# Side-chain changes in an antibody Fv modelled against 5,6-dimethylbenzimidazole synthase

The target was bacterial 5,6-dimethylbenzimidazole synthase: MNIRRLIASRRSIRQFRPKPVSRDLLMDFVDAGRLAPSAANLQPLEFLVVDDPAARAGVFPCLKWAAYIQPDGDPKPGREPAAYIIVLVNTKIRDKMFEYDVGAAVENMALAAAGEGVAGCWLISIDRPKIQALFGIPDHVRIDSVLALGYPAETSVVEPYRDSPRYWKDADGVFHVPKRTLDAVARFNTY

The starting binder was an antibody Fv: VH: QLQLQESGPGLVKPSETLTLTCTVSGGSISKPPLLLVWIRQPPGKGLEWIGHILGTVYIAYNPSLKSRVTVSVDTSKNQFSLKLNSVAATDTALYYCARTSVTESDSDDDIWGQGTLVTVSS VL: QSALTQPASVSGSPGQSITISCTGTSSIEGWPDYVSWYQQHPGKAPELMIYKANKRPSGVSDRFSGSKSGNTASLTISGLQAEDEADYYCSSYTSSGLQVFGGGTKLTVL

Modelled complex:
Amino acid sequence: MNIRRLIASRRSIRQFRPKPVSRDLLMDFVDAGRLAPSAANLQPLEFLVVDDPAARAGVFPCLKWAAYIQPDGDPKPGREPAAYIIVLVNTKIRDKMFEYDVGAAVENMALAAAGEGVAGCWLISIDRPKIQALFGIPDHVRIDSVLALGYPAETSVVEPYRDSPRYWKDADGVFHVPKRTLDAVARFNTY
Amino acid sequence: QLQLQESGPGLVKPSETLTLTCTVSGGSISKPPLLLVWIRQPPGKGLEWIGHILGTVYIAYNPSLKSRVTVSVDTSKNQFSLKLNSVAATDTALYYCARTSVTESDSDDDIWGQGTLVTVSS
Amino acid sequence: QSALTQPASVSGSPGQSITISCTGTSSIEGWPDYVSWYQQHPGKAPELMIYKANKRPSGVSDRFSGSKSGNTASLTISGLQAEDEADYYCSSYTSSGLQVFGGGTKLTVL
Repeated sequence: MNIRRLIASRRSIRQFRPKPVSRDLLMDFVDAGRLAPSAANLQPLEFLVVDDPAARAGVFPCLKWAAYIQPDGDPKPGREPAAYIIVLVNTKIRDKMFEYDVGAAVENMALAAAGEGVAGCWLISIDRPKIQALFGIPDHVRIDSVLALGYPAETSVVEPYRDSPRYWKDADGVFHVPKRTLDAVARFNTY
Repeated sequence: QLQLQESGPGLVKPSETLTLTCTVSGGSISKPPLLLVWIRQPPGKGLEWIGHILGTVYIAYNPSLKSRVTVSVDTSKNQFSLKLNSVAATDTALYYCARTSVTESDSDDDIWGQGTLVTVSS
Repeated sequence: QSALTQPASVSGSPGQSITISCTGTSSIEGWPDYVSWYQQHPGKAPELMIYKANKRPSGVSDRFSGSKSGNTASLTISGLQAEDEADYYCSSYTSSGLQVFGGGTKLTVL
């Protein structure tokens, strides 16, 4: 697979098939995240994989999905994620500026998953106290975000950016995400 | 060793509320991630899942009973409870509490009480 | 309504192998990965024999094994013994995390 095509094709997906993602694949994705660059090589991240059906059902209500099109952007019954990777930060190792580490790790995991036909959605608006209680996560371990994973049950496409970053879902159920043009975001040797 | 014991009335009148308590000894019910489960078995029939509590904070119920059932936990007493409203003769059953695992941990976490018979009769 | 179907009864002679099937009544991908099997003797609480399709708890005889294929999970008992005569239940979860039990299978040892 050409890496540029993989990056271009990866979309946030919020409707999933009930087909499980194998434990072997989930470990491959975590391995990709583990190998991401880390500031000063401190490696403060840990990954909690949630693939058990009862545990997944407990995580789902902790998540907020596509705000612009709620509730229509939420996974429908039977289309919930097949797995979650909860991104954790060991604050005894690093308690600030770990967001760069998280971004690198999550994108690695998302791309590794996309290479196997597994879609994802990276969720930051989450009920951290409830997740902490569900899994007994220690106070020194920060719950940063959740990568939701599963085989896709919807389509998402890029649209030209006009005057709003607001995404929407059309009458055919296709998700539309505005992206600024390359010319709008790239500069050469001057602002 | 972790043990579970059901307690409550053996006889309940129709239309009243059944309340059962499961007392856990030899370990804490607050230690996630564990399922605290209620199951019943009508005489001569199979097992029916009633509902469960995950990590003391997430509760799920059998859809067929959801309108009548409440499951709760009291971590200070190391107990969890079942309340079933508006009982009928079809609610006569042997009621079990159990603790099961939702993780990759060993199955030794799958522990059942010995069961308590509840009869619904006038 | 039961999402898991078991035969009502099976029988075998001492020393033989028998298999009890558990089949999903709807197409639910992945449910056999999480199937558990319980043995219940008369007047006793169910006892876990197999979990996660093919794993045995500590203390359970290796005569008990679990497998899965497609939309069916199976419990196999080899070297059948008189004490294996009991009711057997499969259990798993729906895609929404709700637990379900099969209807149960009575095993008779002839």

All structures and changes in binding were computational predictions, and none was measured experimentally. Binder residues carry the prefix H: (heavy chain) or L: (light chain), and target residues carry none. Numbering is sequential along each chain and follows no antibody scheme.

The site combined a largely nonpolar helical surface with several charged residues. The first two heavy-chain loops covered Ala54, Ala55, Ala57, Gly58, Pro61 and the stretch from Ala133 to Gly136, while the third reached Asp52, Ala55 and Arg23. The light chain met Asp51 to Ala54 and the loop from Arg17 to Lys19. Each trial modified the best design so far, called the template.

## Trial 1. H:Val102 and L:Ser96

With isoleucine in place of H:Val102 and tyrosine in place of L:Ser96, binding was predicted to be compromised, and the template was kept. Isoleucine lay against Asp52 and Ala55, as valine had. Whereas the serine had only grazed Ala57, tyrosine reached Pro77 and hydrogen-bonded to the Gly78 backbone. L:Glu29 also gained contact with Pro53 and a salt bridge to Arg56. These added contacts did not explain the decline.

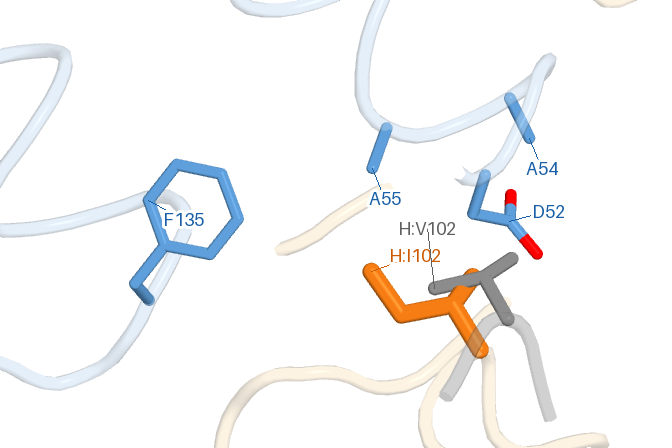
Isoleucine in place of H:Val102 is shown with Asp52, Ala54, Ala55 and Phe135, the close-ups having the old side chain gray, the new one orange and target residues blue. Each close-up shows one of several predicted models, with close polar atoms joined by dashes; the text goes by what most predictions agree on, which may be fewer bonds.

## Trial 2. H:Tyr58 and L:Gly97

The modelled interaction of the variant with leucine in place of H:Tyr58 and valine in place of L:Gly97 lost much of its strength, and both changes were dropped. The tyrosine had covered Ala57, Gly58 and Pro61 and hydrogen-bonded to the Ala57 backbone, while the glycine had skimmed Pro53, Ala54 and Ala57. The variant could not be placed reliably. Leucine's lack of a hydrogen-bonding group, or crowding by valine, may have been responsible.

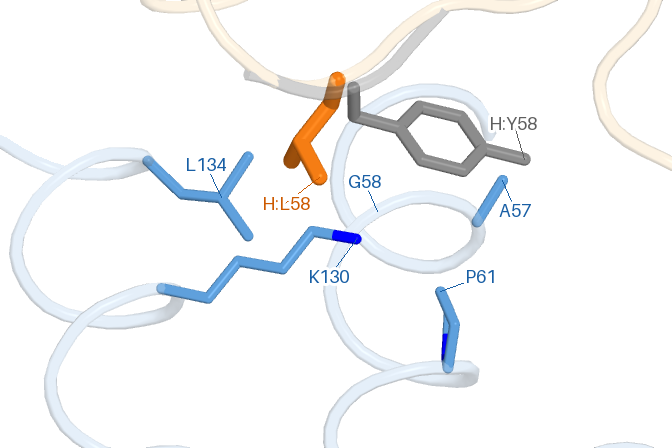
Leucine in place of H:Tyr58 is laid onto the template's pose, with Ala57, Gly58 and Pro61.

## Trial 3. H:Leu35 and H:Leu54

As a result of isoleucine in place of H:Leu35 and valine in place of H:Leu54, predicted affinity roughly held, and the template stood. H:Leu35 had rested on Ala54, whereas isoleucine only brushed it and Asp52. The shorter H:Val54 kept Leu134 and exchanged Ala55 for Ala54. This nonpolar patch apparently tolerated some reshaping of its aliphatic partners.

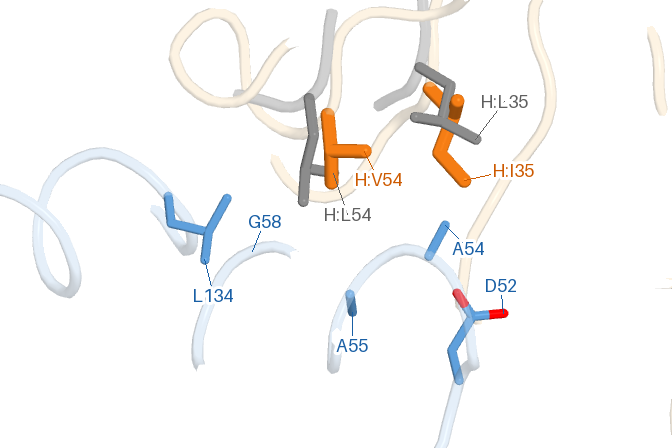
Valine in place of H:Leu54 and isoleucine in place of H:Leu35 appear with Asp52, Ala54, Ala55 and Leu134.

## Trial 4. H:Pro33 and H:Thr100

Following the introduction of glycine in place of H:Pro33 and arginine in place of H:Thr100, the complex was predicted to be more stable, and the variant became the template. Proline's contact with Phe135 gave way to a hydrogen bond between the glycine and Leu134 backbones. Arginine formed a salt bridge with Asp52, where threonine had made no lasting contact. Elsewhere, L:Trp31 met Pro20 and Arg56, L:Ser96 hydrogen-bonded to Glu80, and L:Tyr93 left Ala54. A freer backbone, the added positive charge or both could have helped.

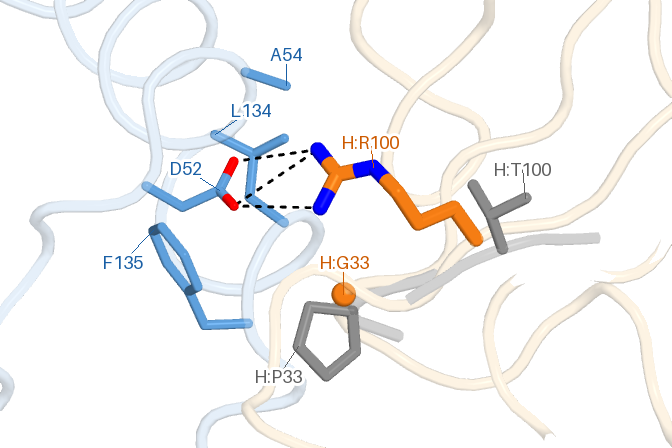
Glycine in place of H:Pro33 and arginine in place of H:Thr100 appear with Asp52, Ala54, Leu134 and Phe135.

## Trial 5. H:Gly55 and H:Glu104

With serine in place of H:Gly55 and aspartate in place of H:Glu104, binding was expected to improve, and both changes were carried forward. Glycine had scarcely reached Ala133 and Leu134, but serine lay against Leu134 and hydrogen-bonded to its backbone. Aspartate preserved the salt bridge to Arg23 without the longer glutamate's packing. L:Glu29 gained packing and a salt bridge with Arg56 as L:Trp31 left Pro20 and Arg56. The serine's hydrogen bond was a plausible contributor, although its effect was not isolated.

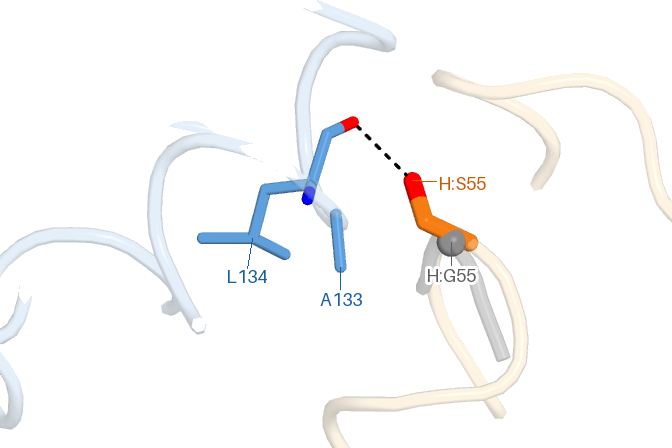
Serine in place of H:Gly55 is shown with Ala133 and Leu134.

## Trial 6. H:Tyr58 and L:Tyr34

The computed interaction of the variant with tryptophan in place of H:Tyr58 and leucine in place of L:Tyr34 was far weaker than that of the template, which was retained. Tryptophan kept the hydrogen bond to Ala57 and contact with Ala57 and Gly58, but lost Pro61. Leucine stayed on Pro53 but could not reproduce tyrosine's hydrogen bond to the Asp51 backbone. Either loss may have outweighed a new backbone hydrogen bond between L:Gly30 and Pro18.

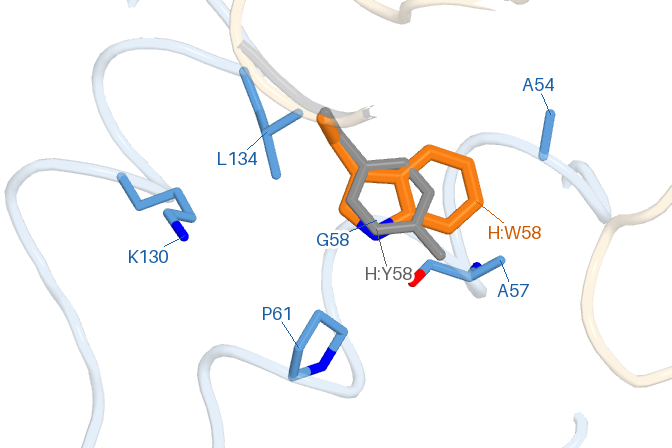
Tryptophan in place of H:Tyr58 is shown with Ala57, Gly58 and Pro61.

## Trial 7. H:Val57 and L:Gly97

As a result of glutamate in place of H:Val57 and valine in place of L:Gly97, predicted affinity fell sharply, and the variant was discarded. No dependable bound arrangement emerged. H:Val57 had sat against Ala133 and Leu134, which offer a carboxylate little compensation for lost water. L:Gly97 had lightly touched Pro53 and Ala57, and a second large decline with valine there suggested limited room.

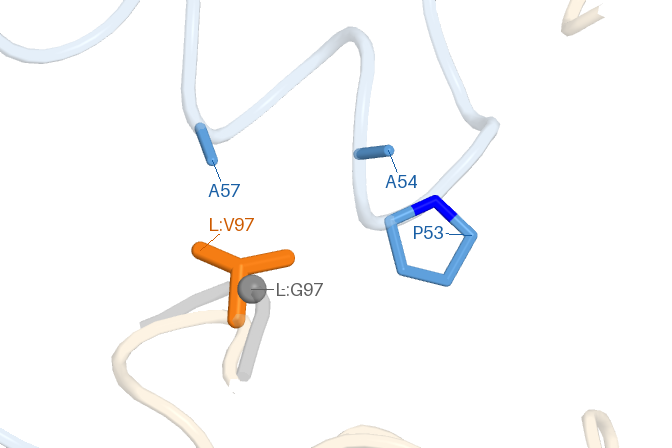
Valine in place of L:Gly97 is shown with Pro53, Ala54 and Ala57.

## Trial 8. H:Val57 and H:Arg100

Once alanine stood in place of H:Val57 and glutamine in place of H:Arg100, the modelled complex was much less stable, so neither change was kept. The variant's position on the target was uncertain. Judging from the template, alanine would offer less surface to Ala133 and Leu134, and neutral glutamine could not form a salt bridge with Asp52.

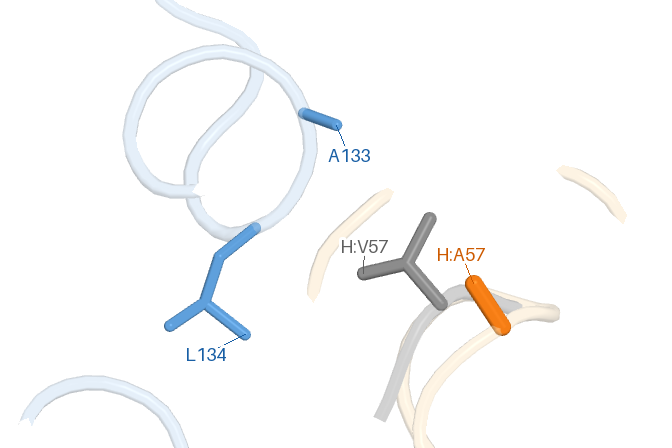
Alanine in place of H:Val57 is shown with Ala133 and Leu134.

## Trial 9. H:Leu35 and H:Arg100

With glutamate in place of H:Leu35 and leucine in place of H:Arg100, binding was predicted to be severely compromised, and the template remained. New contacts could not be assigned with confidence. The changes put an acid where leucine had met Ala54 and removed the positive partner of Asp52, so repulsion from that aspartate was one possible cause.

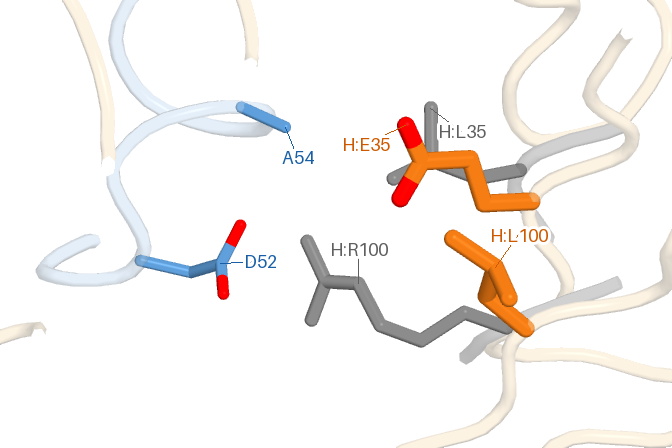
Glutamate in place of H:Leu35 and leucine in place of H:Arg100 are laid onto the template's pose, with Asp52 and Ala54.

## Trial 10. H:Val102 and L:Glu29

The predicted interaction of the variant with histidine in place of H:Val102 and glutamine in place of L:Glu29 lost strength, and the pair was set aside. Valine had fitted against Asp52 and Ala55, whereas the larger, more polar histidine made only marginal contact with Asp52. Glutamine lay on Pro18, giving up glutamate's packing and salt bridge with Arg56. The bridge from H:Arg100 to Asp52 also disappeared. Poorer fit or the lost charge could have accounted for the result.

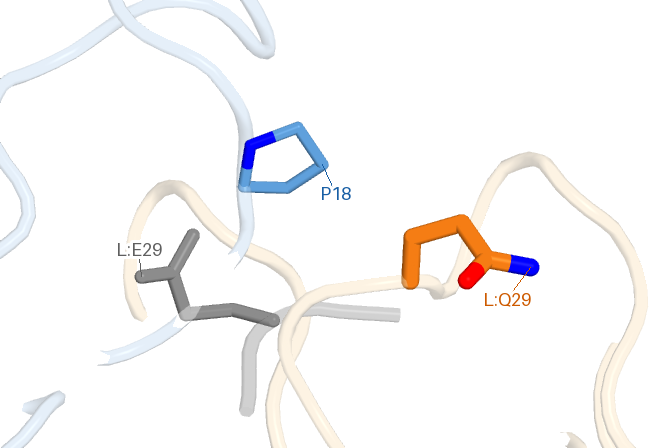
Glutamine in place of L:Glu29 is shown with Pro18, the old binder being laid onto the new pose.

## Trial 11. H:Ser55 and L:Lys52

As a result of phenylalanine in place of H:Ser55 and glutamate in place of L:Lys52, computed affinity decreased greatly, leaving the template unchanged. Glutamate turned a like-charge encounter with Arg23 into a salt bridge, although L:Lys55 now approached that arginine. Phenylalanine covered Ala133 and Leu134 but lacked serine's hydrogen bond, and H:Tyr58 lost its own bond to Ala57. The bulky ring may have disturbed the loop, obscuring any benefit of the charge reversal.

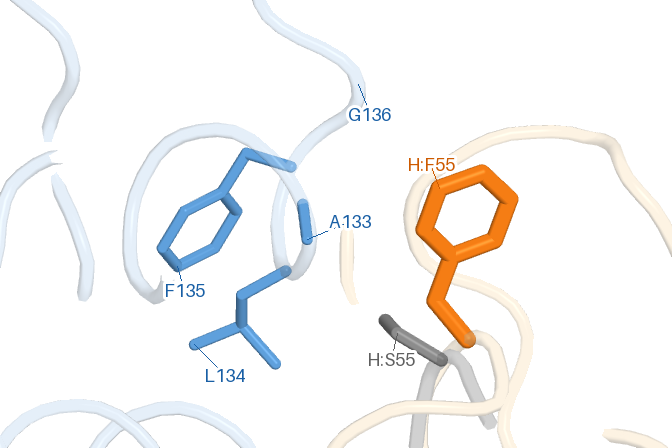
Phenylalanine in place of H:Ser55 is shown with Ala133, Leu134, Phe135 and Gly136.

## Trial 12. H:Val57 and H:Val102

Following the introduction of methionine in place of H:Val57 and asparagine in place of H:Val102, the complex was predicted to be far less stable, and both valines were retained. Methionine kept Ala133 but lost Leu134. Asparagine stayed against Asp52 and hydrogen-bonded to it, but lost Ala55. H:Arg100 no longer paired with Asp52, and L:Glu29 ceased packing against Arg56. The new polar bond seemed a poor exchange for the nonpolar contacts.

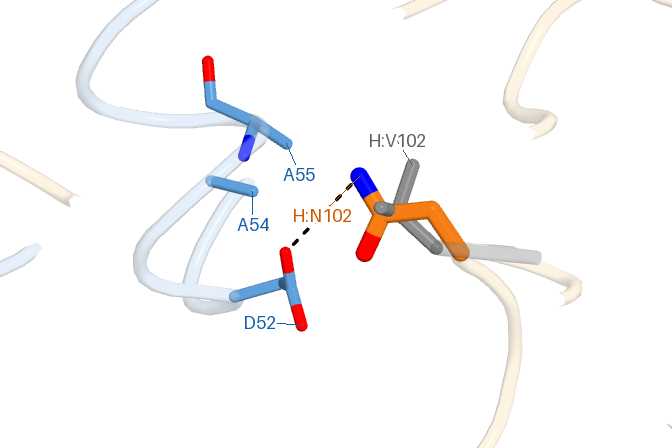
Asparagine in place of H:Val102 is shown with Asp52, Ala54 and Ala55.

## Trial 13. H:Ser55 and H:Tyr58

With valine in place of H:Ser55 and histidine in place of H:Tyr58, binding was expected to suffer, and the variant was not adopted. Histidine reproduced tyrosine's hydrogen bond and its contacts with Ala57, Gly58 and Pro61. Valine, lacking a hydroxyl, lost serine's hold on Leu134 and found no stable alternative. The contacts thus pointed to H:Val55, without excluding a cost from the smaller ring of H:His58.

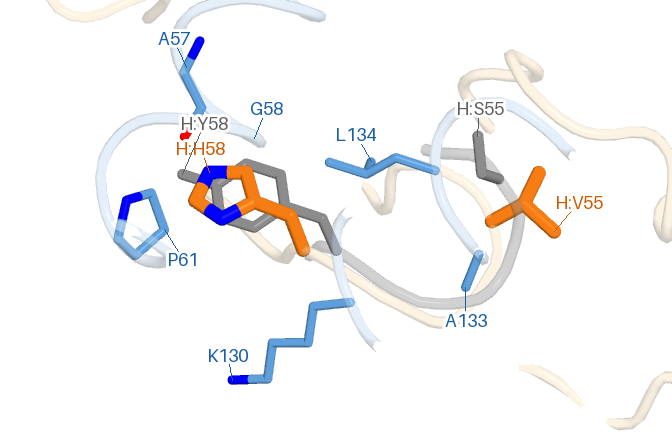
Histidine in place of H:Tyr58 and valine in place of H:Ser55 appear with Ala57, Gly58, Pro61, Ala133 and Leu134.

## Trial 14. H:Pro32 and H:Tyr58

The modelled interaction of the variant with tryptophan in place of H:Pro32 and histidine in place of H:Tyr58 lost strength against the template, which was kept. Tryptophan met Phe135 and Gly136 as proline had, finding no new partner despite its size. Histidine preserved the bond to Ala57 but this time missed Pro61. A second decline with histidine suggested that it was an incomplete substitute for tyrosine, although it was never tested alone.

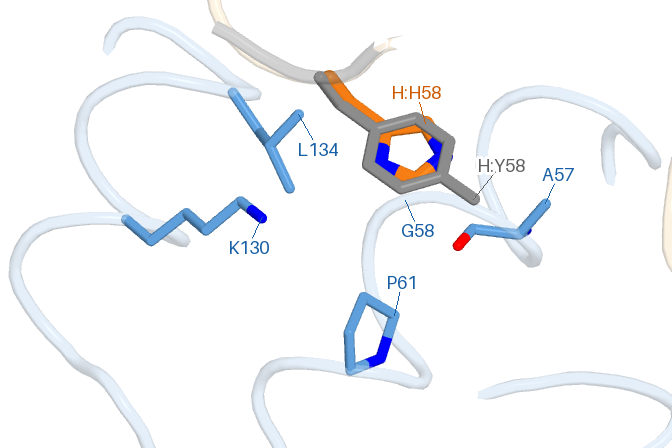
Histidine in place of H:Tyr58 is shown with Ala57, Gly58 and Pro61.

## Trial 15. H:Thr103 and L:Ile28

As a result of arginine in place of H:Thr103 and aspartate in place of L:Ile28, predicted affinity increased, and this variant became the template. Neither position made persistent contact with the target before or after. Moreover, H:Arg100 lost its salt bridge to Asp52, and L:Glu29 lost both its bridge and its packing with Arg56. The contacts did not explain the gain, but they implied that neither bridge was indispensable.

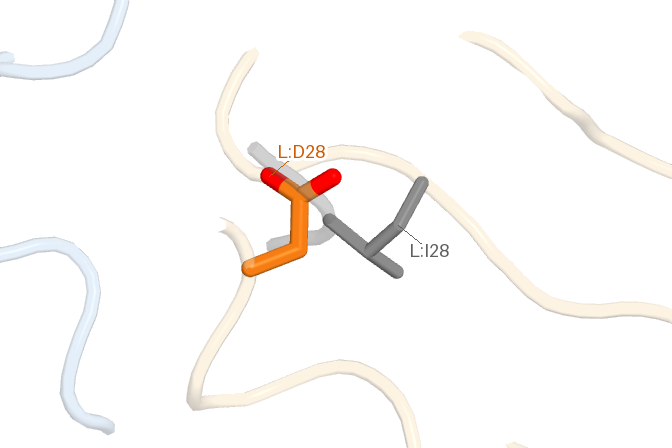
Aspartate in place of L:Ile28 is shown, with no target residue close enough to be drawn.

## Trial 16. H:Val57 and H:Asp106

Once isoleucine stood in place of H:Val57 and serine in place of H:Asp106, the modelled complex was about equally stable, and the template was not replaced. Isoleucine, branched and nonpolar like valine, maintained contact with both Ala133 and Leu134, which probably explained its tolerance. Neither H:Asp106 nor its replacement engaged the target consistently.

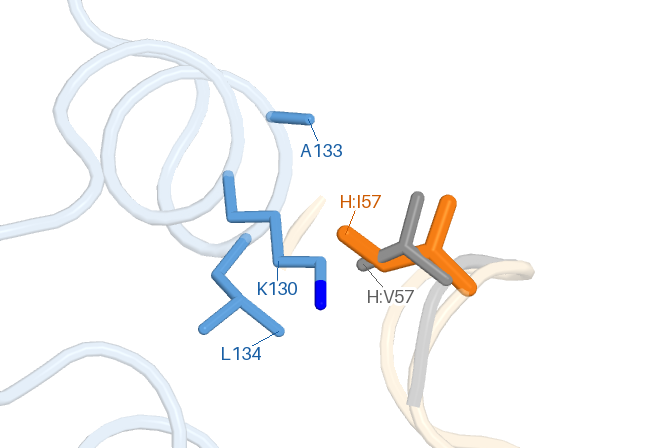
Isoleucine in place of H:Val57 is shown with Lys130, Ala133 and Leu134.

## The resulting design

The best design came from trial 15 and was predicted to bind far better than the starting Fv. It carried H:Gly33 and H:Arg100 from trial 4, H:Ser55 and H:Asp104 from trial 5, and H:Arg103 and L:Asp28 from trial 15. Its interface was modelled with confidence.

Its sequence was: VH: QLQLQESGPGLVKPSETLTLTCTVSGGSISKPGLLLVWIRQPPGKGLEWIGHILSTVYIAYNPSLKSRVTVSVDTSKNQFSLKLNSVAATDTALYYCARRSVRDSDSDDDIWGQGTLVTVSS VL: QSALTQPASVSGSPGQSITISCTGTSSDEGWPDYVSWYQQHPGKAPELMIYKANKRPSGVSDRFSGSKSGNTASLTISGLQAEDEADYYCSSYTSSGLQVFGGGTKLTVL

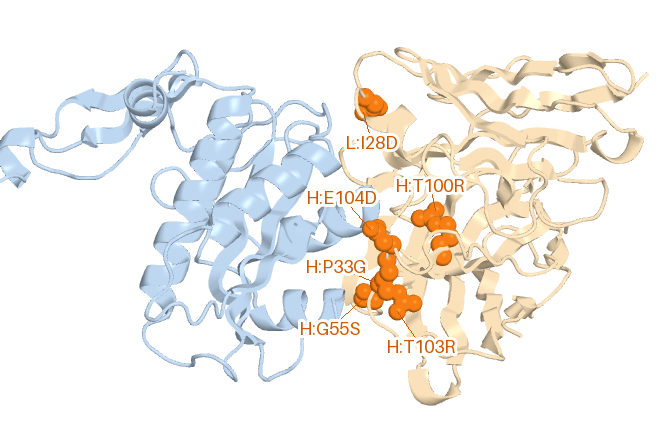
The whole final complex is shown with the target pale blue, the binder pale orange and the side chains that differ from the start as orange spheres.

## What the predictions favored

Because changes came in pairs, preferences at single positions remained inferences. On the helical surface, the predictions favored compact nonpolar side chains: H:Pro32 on Phe135 and the adjoining Gly136, H:Leu35 on Ala54, H:Leu54 on Leu134, H:Val57 across Ala133 and Leu134, and H:Val102 against Ala55 and nearby Asp52. Close aliphatic relatives were tolerated for H:Leu35, H:Leu54 and H:Val57, whereas every variant that replaced H:Val102 fared worse.

They also favored hydroxyl-bearing residues able to reach the target's backbone, with the small H:Ser55 bonding to Leu134, H:Tyr58 to Ala57 and L:Tyr34 to Asp51. The tyrosines additionally lay against Pro61 and Pro53, respectively. Around this core, acids met the target's arginines, H:Asp104 at Arg23 and L:Glu29 at Arg17, while L:Ser96 bonded to Glu80. Keeping H:Arg100 was favored even though its salt bridge did not persist.

The changes to avoid, on this computed evidence, were acids at H:Leu35 or H:Val57, alanine or methionine at H:Val57, larger nonpolar residues at H:Ser55 or L:Gly97, and replacement of H:Tyr58 or L:Tyr34. Overall, the predictions favored a close fit of modestly sized nonpolar groups, secured by hydrogen bonds from serine and tyrosine to the target's backbone.